# Fitting a nanobody to a bacterial nucleotidyl transferase domain

The site on this target, a bacterial polymerase nucleotidyl transferase domain-containing protein, posed a mixed chemical problem. A helix presented aromatic rings among charged side chains, while the neighboring proline and glycine residues offered small nonpolar surfaces and backbone groups. A binder had to cover the greasy parts without leaving buried polar atoms unpaired.

Target sequence: MRKEEVLALLRSRWPELCALGVAELYLFGSLARGEARPRSDVDLLVAFATPPGFEGYWRVKEFLESLLGRPVDLVMKGALKPWAVSEVLGEAVRVA

Starting nanobody: DVQLVESGGGLVQPGGSLRLSCAASGRTFSEYSMGWFRQAPGKEREFIGAILSSGDRTYYAVSEKGRFTISRDNSKNTLYLQMNSLRPEDTAVYYCAAEAGESDGNVADFFDYWGQGTLVTVSS

This is the structural model for those sequences.
Amino acid sequence: MRKEEVLALLRSRWPELCALGVAELYLFGSLARGEARPRSDVDLLVAFATPPGFEGYWRVKEFLESLLGRPVDLVMKGALKPWAVSEVLGEAVRVA
Amino acid sequence: DVQLVESGGGLVQPGGSLRLSCAASGRTFSEYSMGWFRQAPGKEREFIGAILSSGDRTYYAVSEKGRFTISRDNSKNTLYLQMNSLRPEDTAVYYCAAEAGESDGNVADFFDYWGQGTLVTVSS
């Protein structure tokens, strides 16, 4: 699945993601760089409107995996190591 | 606060089965979503799966799908991990944990209370 196809799917379902508590969502990693292989996981960076509990996080991950038909590496912004922050945000493509 | 104690670890042959228990004391067990983690020597702690406080919805890491089953018995304040078709790669210290908060960090950060662990060794 190509970068443009992933972005279109995510954007088409943005209201549902917002209803699940998502405030910001970014595509990063190999897909954002145009280097993805056909079976690559999808790397997504998320910020929630308020910090979620475990179920809130997992519901978004399940929704995304169902929508995209493949594993999603869903990273919350607070999980980024300090040395990775500028690299990830520098390549990230904002979904909405 | 809740205190958690795992039991049921031990030596098992490849292909075997083992059921781990996690006994809870302190605050009402039924208030917590519960998780299982493991840590093999020299590796980072790995999420296995979780079960809601209601006991009717479970979540599993993809790599463990189909071999491990999480359940809970709120009347006994006990969480269980049924492990089948065990492999040497499953050798690790297994931890139970209780969710108590919100987080924007790593998955383990949702869990505030942890047991001390029980060792599972899979070897012929």
């Amino acid at each position: 699945m190509r970068k443009e196809e992933v972005l279109a799917l995510l954007r088409s379902r943005w209201p549902e993601l917002c209803a699940l508590g998502v405030a910001e969502l970014y595509l990063f990693g190999s897909l954002a760089r145009g280097e993805a292989r056909p079976r690559s996981d999808v790397d997504l960076l998320v910020a929630f409107a308020t910090p979620p509990g475990f179920e809130g996080y997992w519901r978004v991950k399940e929704f995304l995996e169902s929508l995209l038909g493949r594993p999603v590496d869903l990273v919350m912004k607070g999980a980024l190591k300090p040395w990775a922050v500028s690299e990830v945000l520098g390549e990230a493509v904002r979904v909405a | 606060d809740v205190q958690l104690v795992e039991s049921g670890g031990g030596l098992v042959q490849p292909g075997g089965s083992l059921r781990l228990s996690c006994a809870a004391s302190g605050r009402t067990f039924s208030e917590y979503s519960m998780g299982w983690f493991r840590q093999a020597p020299g590796k980072e702690r790995e999420f296995i799966g979780a079960i809601l406080s209601s006991g009717d919805r479970t979540y599993y890491a993809v790599s463990e799908k189909g071999r491990f089953t999480i359940s809970r018995d709120n009347s006994k304040n006990t969480l269980y991990l049924q492990m089948n078709s065990l492999r040497p790669e499953d050798t690790a210290v297994y931890y139970c944990a209780a969710e108590a908060g919100e987080s924007d960090g790593n998955v383990a950060d949702f869990f505030d209370y942890w047991g001390q662990g029980t060792l599972v060794t899979v070897s012929s």

All structures and outcomes here reflect a prediction model's reading of the interface, and none was measured in a lab. Each round mutated the parent sequence, meaning the best design up to that point. Numbering is sequential along each chain, and residues belong to the nanobody unless marked as the target's.

## CDR3 along the target's loop and helices

Round 1 made Glu102Pro in CDR3, where the glutamate had rested against target Pro51 and Pro52. With this mutation, predicted affinity climbed, and the variant became the parent sequence. Proline touched only target Pro51, but framework Glu44 gained a salt bridge to target Lys81, and Asn106 met target Ala79. The ring may have stiffened the loop in a shape that suited the site.

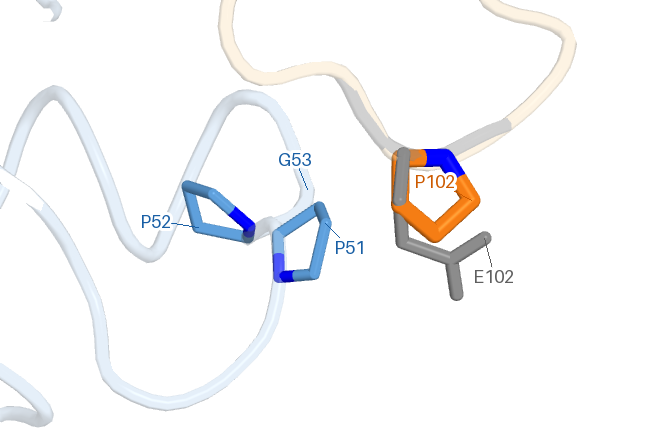
Glu102Pro is shown with the old side chain gray, the new one orange, and target Pro51, Pro52 and Gly53 blue. In every panel, a dashed line is a polar contact in that particular model; the text follows the consensus of the predictions, so the two can differ.

Round 2 replaced the asparagine now lying against target Ala79. The prediction for Asn106Pro: a worse binder. The contact survived, so the cost perhaps came from restricting the backbone or removing its amide hydrogen at this position.

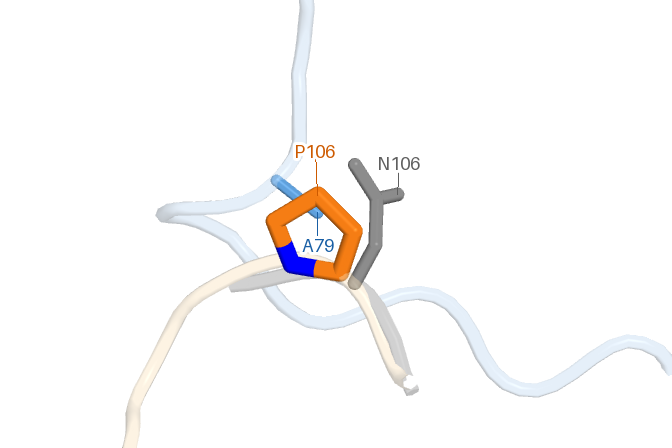
Asn106Pro is shown beside target Ala79.

Round 3 combined Pro102Leu and Ser103Leu. The proline had touched target Pro51, and the serine had shared a backbone hydrogen bond with target Pro52. The modelled interaction suffered badly. No reliable bound arrangement emerged, so contacts could not explain the drop or divide it between the mutations.

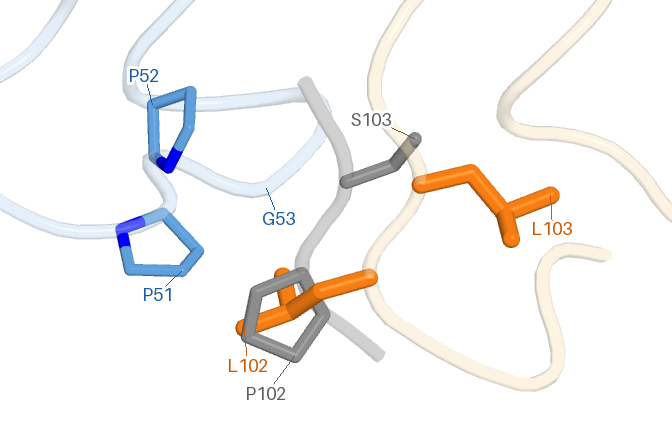
Pro102Leu and Ser103Leu are shown with target Pro51, Pro52 and Gly53.

Round 4 tried Phe110Met, replacing a CDR3 ring nestled among target Pro52, Gly53, Phe54, Tyr57 and Met76. For predicted binding, the mutation was harmful. Methionine kept these neighbors except target Tyr57, while Asp104 picked up target Pro51 and Asn106 left target Ala79. A flexible chain probably filled this space less well than a flat aromatic ring.

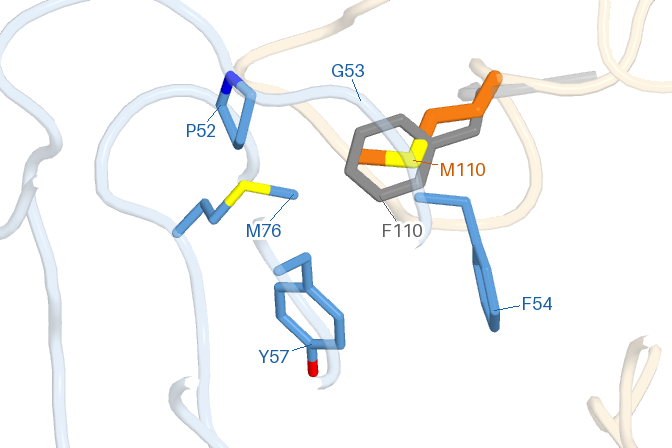
Phe110Met is shown among target Pro52, Gly53, Phe54, Tyr57 and Met76.

Round 5 made Val107Tyr, at a valine that had leaned on target Tyr57. The variant was predicted to engage the target far less strongly than the parent sequence did. Tyrosine hydrogen-bonded to target Tyr57 and touched both it and target Trp58. However, the Glu44 salt bridge, the Asn106 contact and the backbone bond from Asp104 to target Gly78 all disappeared, suggesting that the added bulk displaced the loop.

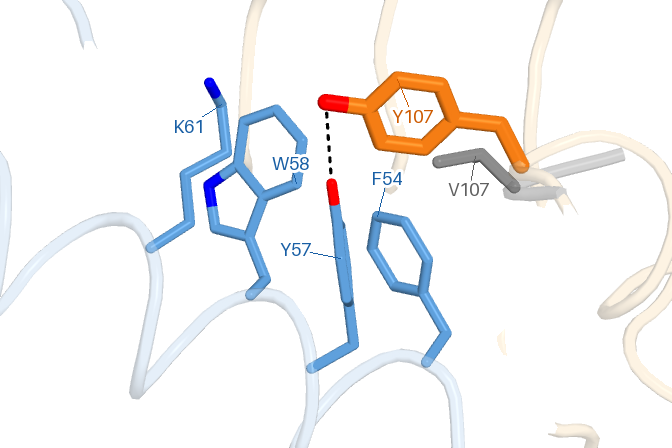
Val107Tyr is shown with target Phe54, Tyr57, Trp58 and Lys61.

Round 6 returned to the ring between target Phe54, Tyr57 and Met76 with Phe110Arg. Where this swap was made, computed affinity fell steeply. Arginine hydrogen-bonded to the backbone of target Pro52 but no longer reached target Tyr57 or Met76. Other losses included the contact of Phe111 with target Phe54 and the Asp104 bond to target Gly78. A hydrogen bond was probably poor compensation for putting a charge in nonpolar surroundings.

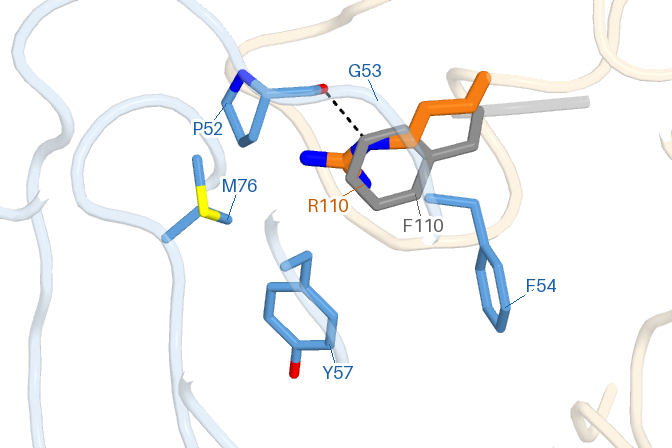
Phe110Arg is shown among target Pro52, Gly53, Phe54, Tyr57 and Met76.

Round 7 changed the proline next to target Pro51. Pro102Tyr: a weaker binder, as modelled. Tyrosine spread across target Pro51, Pro52 and Gly53, so the broader contact apparently mattered less than proline's hold on the backbone.

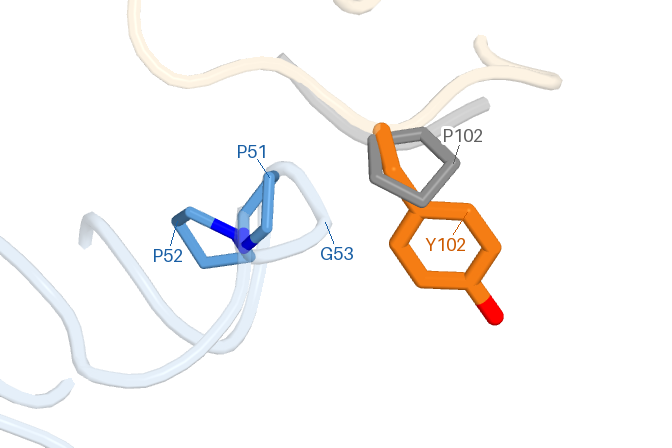
Pro102Tyr is shown beside target Pro51, Pro52 and Gly53.

## CDR2 and CDR3 at the aromatic helix

Round 8 moved to CDR2 with Leu52His, where leucine had lain against target Glu55. The predicted interaction was essentially unaffected, and the parent sequence kept its leucine. Histidine only grazed target Glu55, and Tyr59 lost touch with target Glu62, suggesting that neither contact contributed much.

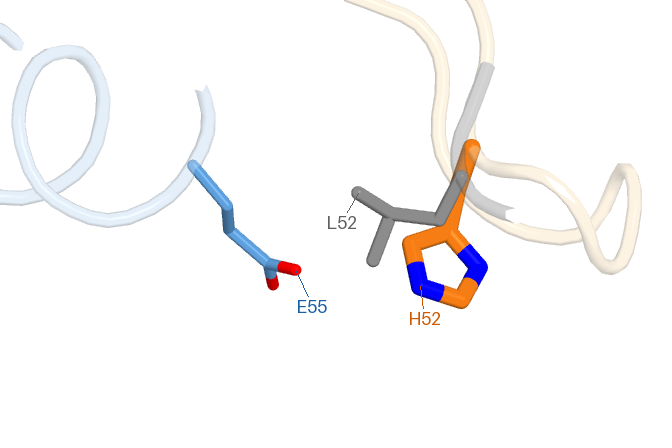
Leu52His is shown next to target Glu55.

Round 9 paired Tyr59His with Phe110Leu. The CDR2 tyrosine had covered target Phe54, Trp58 and Glu62, while the phenylalanine had occupied its niche by target Phe54, Tyr57 and Met76. For computed binding, the pair was very harmful. The variant could not be placed on the target with confidence. Shrinking both side chains plausibly uncovered the aromatic patch, though neither mutation was tested alone.

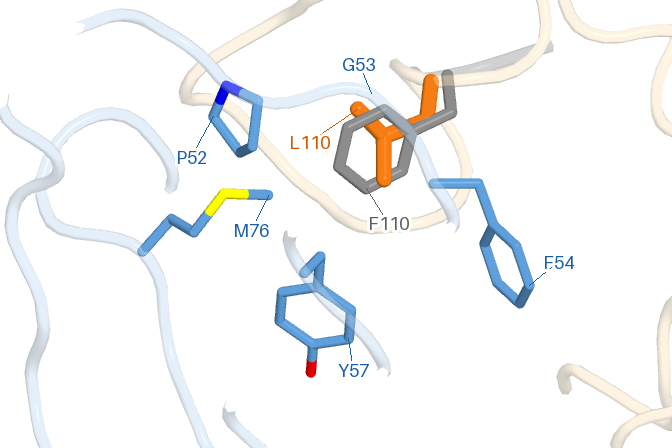
Phe110Leu is shown with target Pro52, Gly53, Phe54, Tyr57 and Met76.

## The middle of CDR3

Round 10 combined Gly105Met and Val107Phe. The glycine had just brushed target Met76, Gly78 and Ala79, and the valine had contacted target Tyr57. This variant was expected to engage the target less strongly than the parent sequence did. Met105 met target Gly78, and Phe107 reached target Phe54, Tyr57 and Trp58, but the Glu44 salt bridge and the Asn106 contact were lost. The resemblance to Val107Tyr suggested crowding, although either mutation could have been responsible.

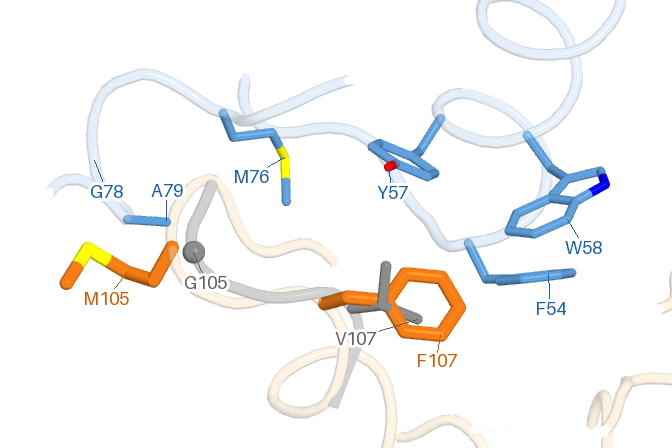
Gly105Met and Val107Phe are shown with target Phe54, Tyr57, Trp58, Met76, Gly78 and Ala79.

Round 11 tried Ser103Glu, at the serine whose backbone bonded to target Pro52. With glutamate there, predicted affinity dropped sharply. The new residue found no lasting partner, and the Glu44 salt bridge, the Asn106 contact and the Asp104 bond to target Gly78 went too, although Val107 gained target Trp58. Even a backbone bond can depend on the side chain, and this one may have been too large or too charged.

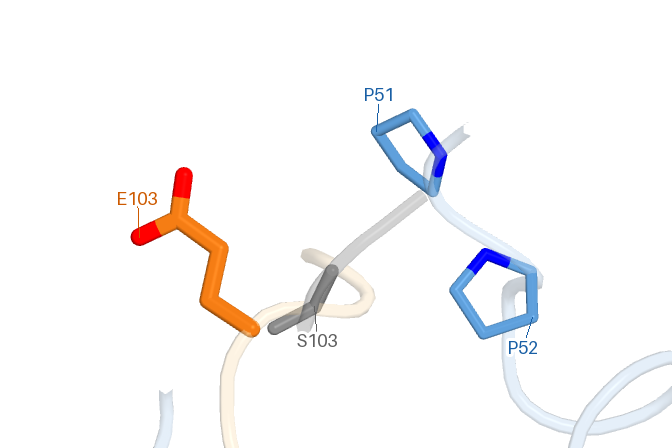
Ser103Glu is shown beside target Pro51 and Pro52.

Round 12 altered both the glycine skimming target Met76, Gly78 and Ala79 and the ring seated against target Phe54 and its neighbors. Gly105Asp with Phe110Gly: a far worse predicted binder. There was no dependable model of the complex to inspect. Losing the ring was a likely contributor, given the other mutations at 110, but the aspartate's share remained unknown.

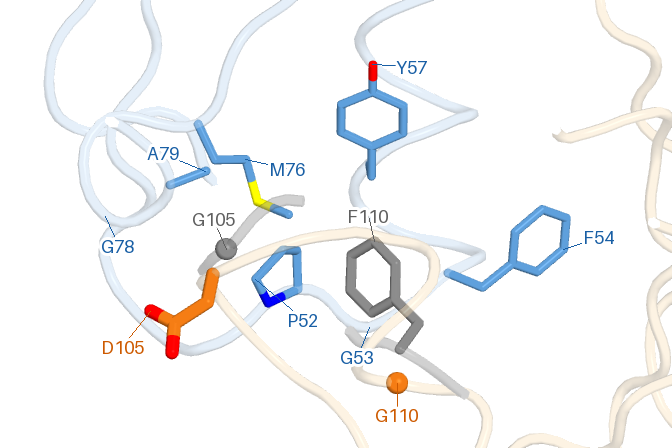
Gly105Asp and Phe110Gly are shown with target residues including Phe54, Tyr57, Met76, Gly78 and Ala79.

## CDR3 and CDR1 around the contact surface

Round 13 made Gly101Tyr, at a CDR3 position with no consistent target contact. The computed interaction suffered greatly. Tyrosine found no steady partner either, but the Ser103 backbone bond shifted from target Pro52 to Gly53, and the Glu44 salt bridge and the Asp104 bond to target Gly78 vanished. Glycine may have allowed a turn that kept the following residues in register.

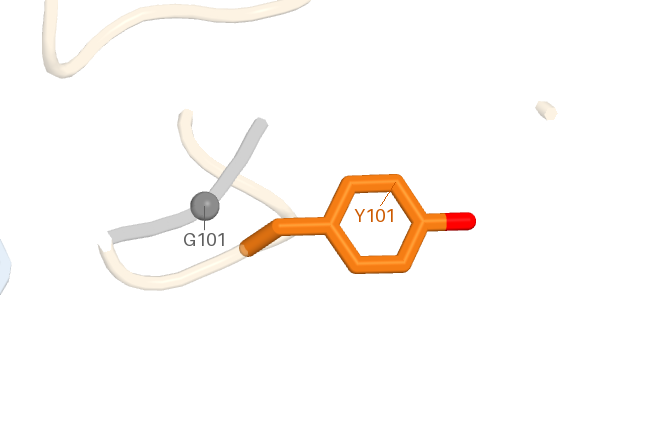
Gly101Tyr is shown with no target residue near enough to draw.

Round 14 tried Ala100Gly next door, where alanine likewise had no regular contact with the target. For predicted binding, the mutation was beneficial, and it joined Pro102 in the parent sequence. Glycine made no steady contact either, so the contacts did not explain the gain. Extra backbone freedom might have eased strain in the loop.

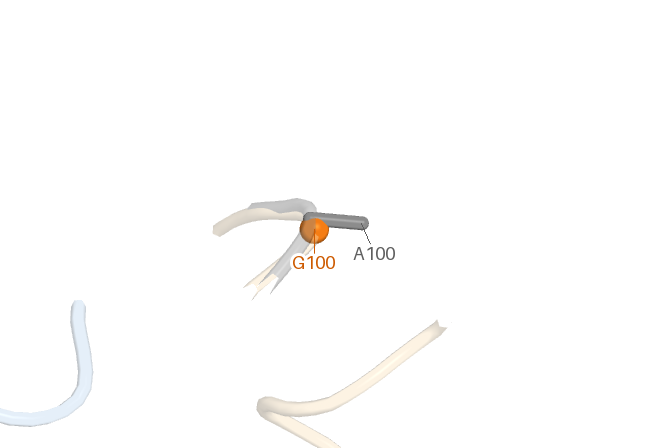
Ala100Gly is shown with no target residue within drawing range.

Round 15 tested Pro102Leu alone, replacing the ring that sat against target Pro51. The variant was modelled as engaging the target much less strongly than the updated parent sequence did. Leucine touched target Pro51 and Pro52, and CDR2 Arg57 no longer lay near the like charge of target Arg59. Both changes looked helpful, which again pointed to the loss of proline's backbone constraint as the likely cost.

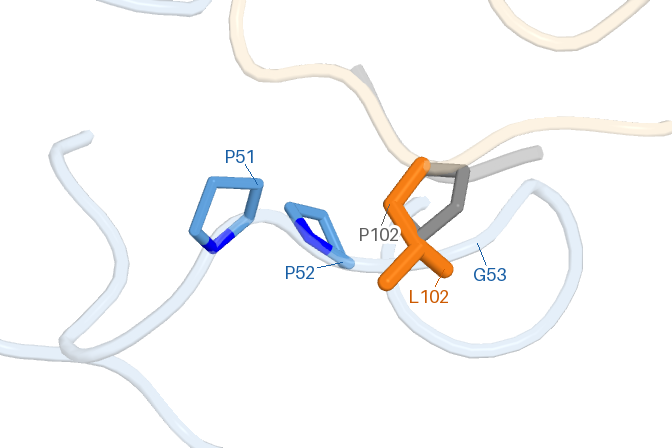
Pro102Leu is shown with target Pro51, Pro52 and Gly53.

Round 16 combined Ser33Asn in CDR1 with Asn106Met in CDR3. The serine had made no persistent target contact, and the asparagine had touched target Ala79. Where both mutations were made, predicted affinity rose, and both were kept. Asn33 still lacked a steady partner, Met106 rested on target Ala79, and Glu99 added packing against target Phe54. Methionine may have suited the alanine's methyl group better, but neither mutation could be credited separately.

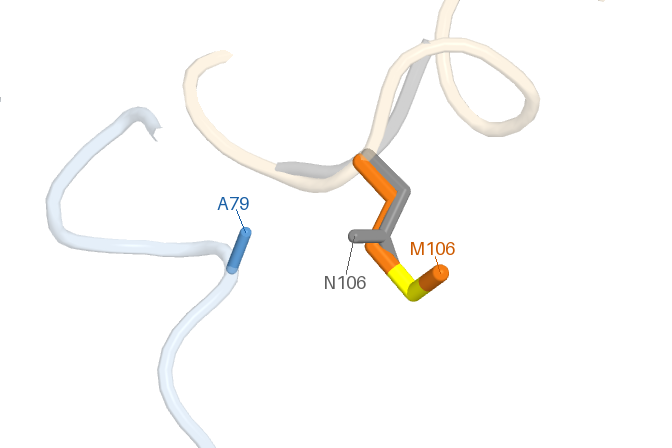
Asn106Met is shown beside target Ala79.

## The interface as a whole

The top-ranked variant carried Ser33Asn, Ala100Gly, Glu102Pro and Asn106Met. It was predicted to bind far better than the starting nanobody, with a confidently modelled interface.

Final sequence: DVQLVESGGGLVQPGGSLRLSCAASGRTFSEYNMGWFRQAPGKEREFIGAILSSGDRTYYAVSEKGRFTISRDNSKNTLYLQMNSLRPEDTAVYYCAAEGGPSDGMVADFFDYWGQGTLVTVSS

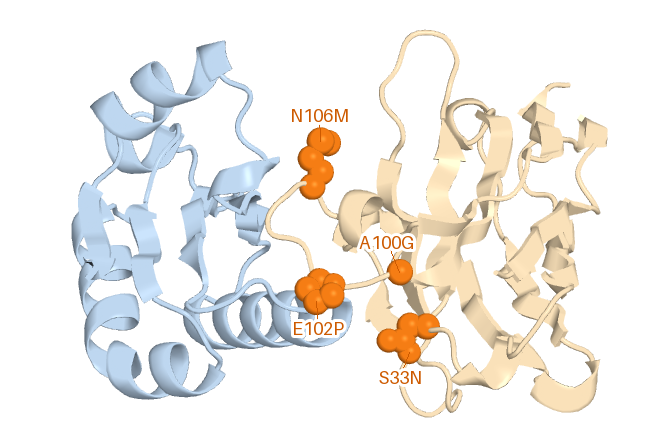
The whole final complex is shown with the target pale blue, the binder pale orange, and side chains that differ from the start as orange spheres.

The predictions favored a largely nonpolar cover over target Phe54, Tyr57 and Trp58, supplied by Phe47, Ala50, Tyr59, Val107, Phe110 and Phe111. Phenylalanine was preferred at 110 and compact valine at 107, whereas position 52 accepted leucine or histidine. Hydrogen bonds to the target's backbone bordered this patch, running from Glu99 to target Phe54, from Ser103 to target Pro52, and from Asp104 to target Gly78 and Ala79.

Within CDR3, the models favored glycines at 100 and 101, proline at 102, a small serine at 103, and methionine at 106 when accompanied by Asn33. They disfavored a charge or loss of the ring at 110, proline at 106, and larger side chains at 101, 102, 103 and 107. Preserving the loop's shape and its backbone bonds appeared to count for more than adding side-chain contacts.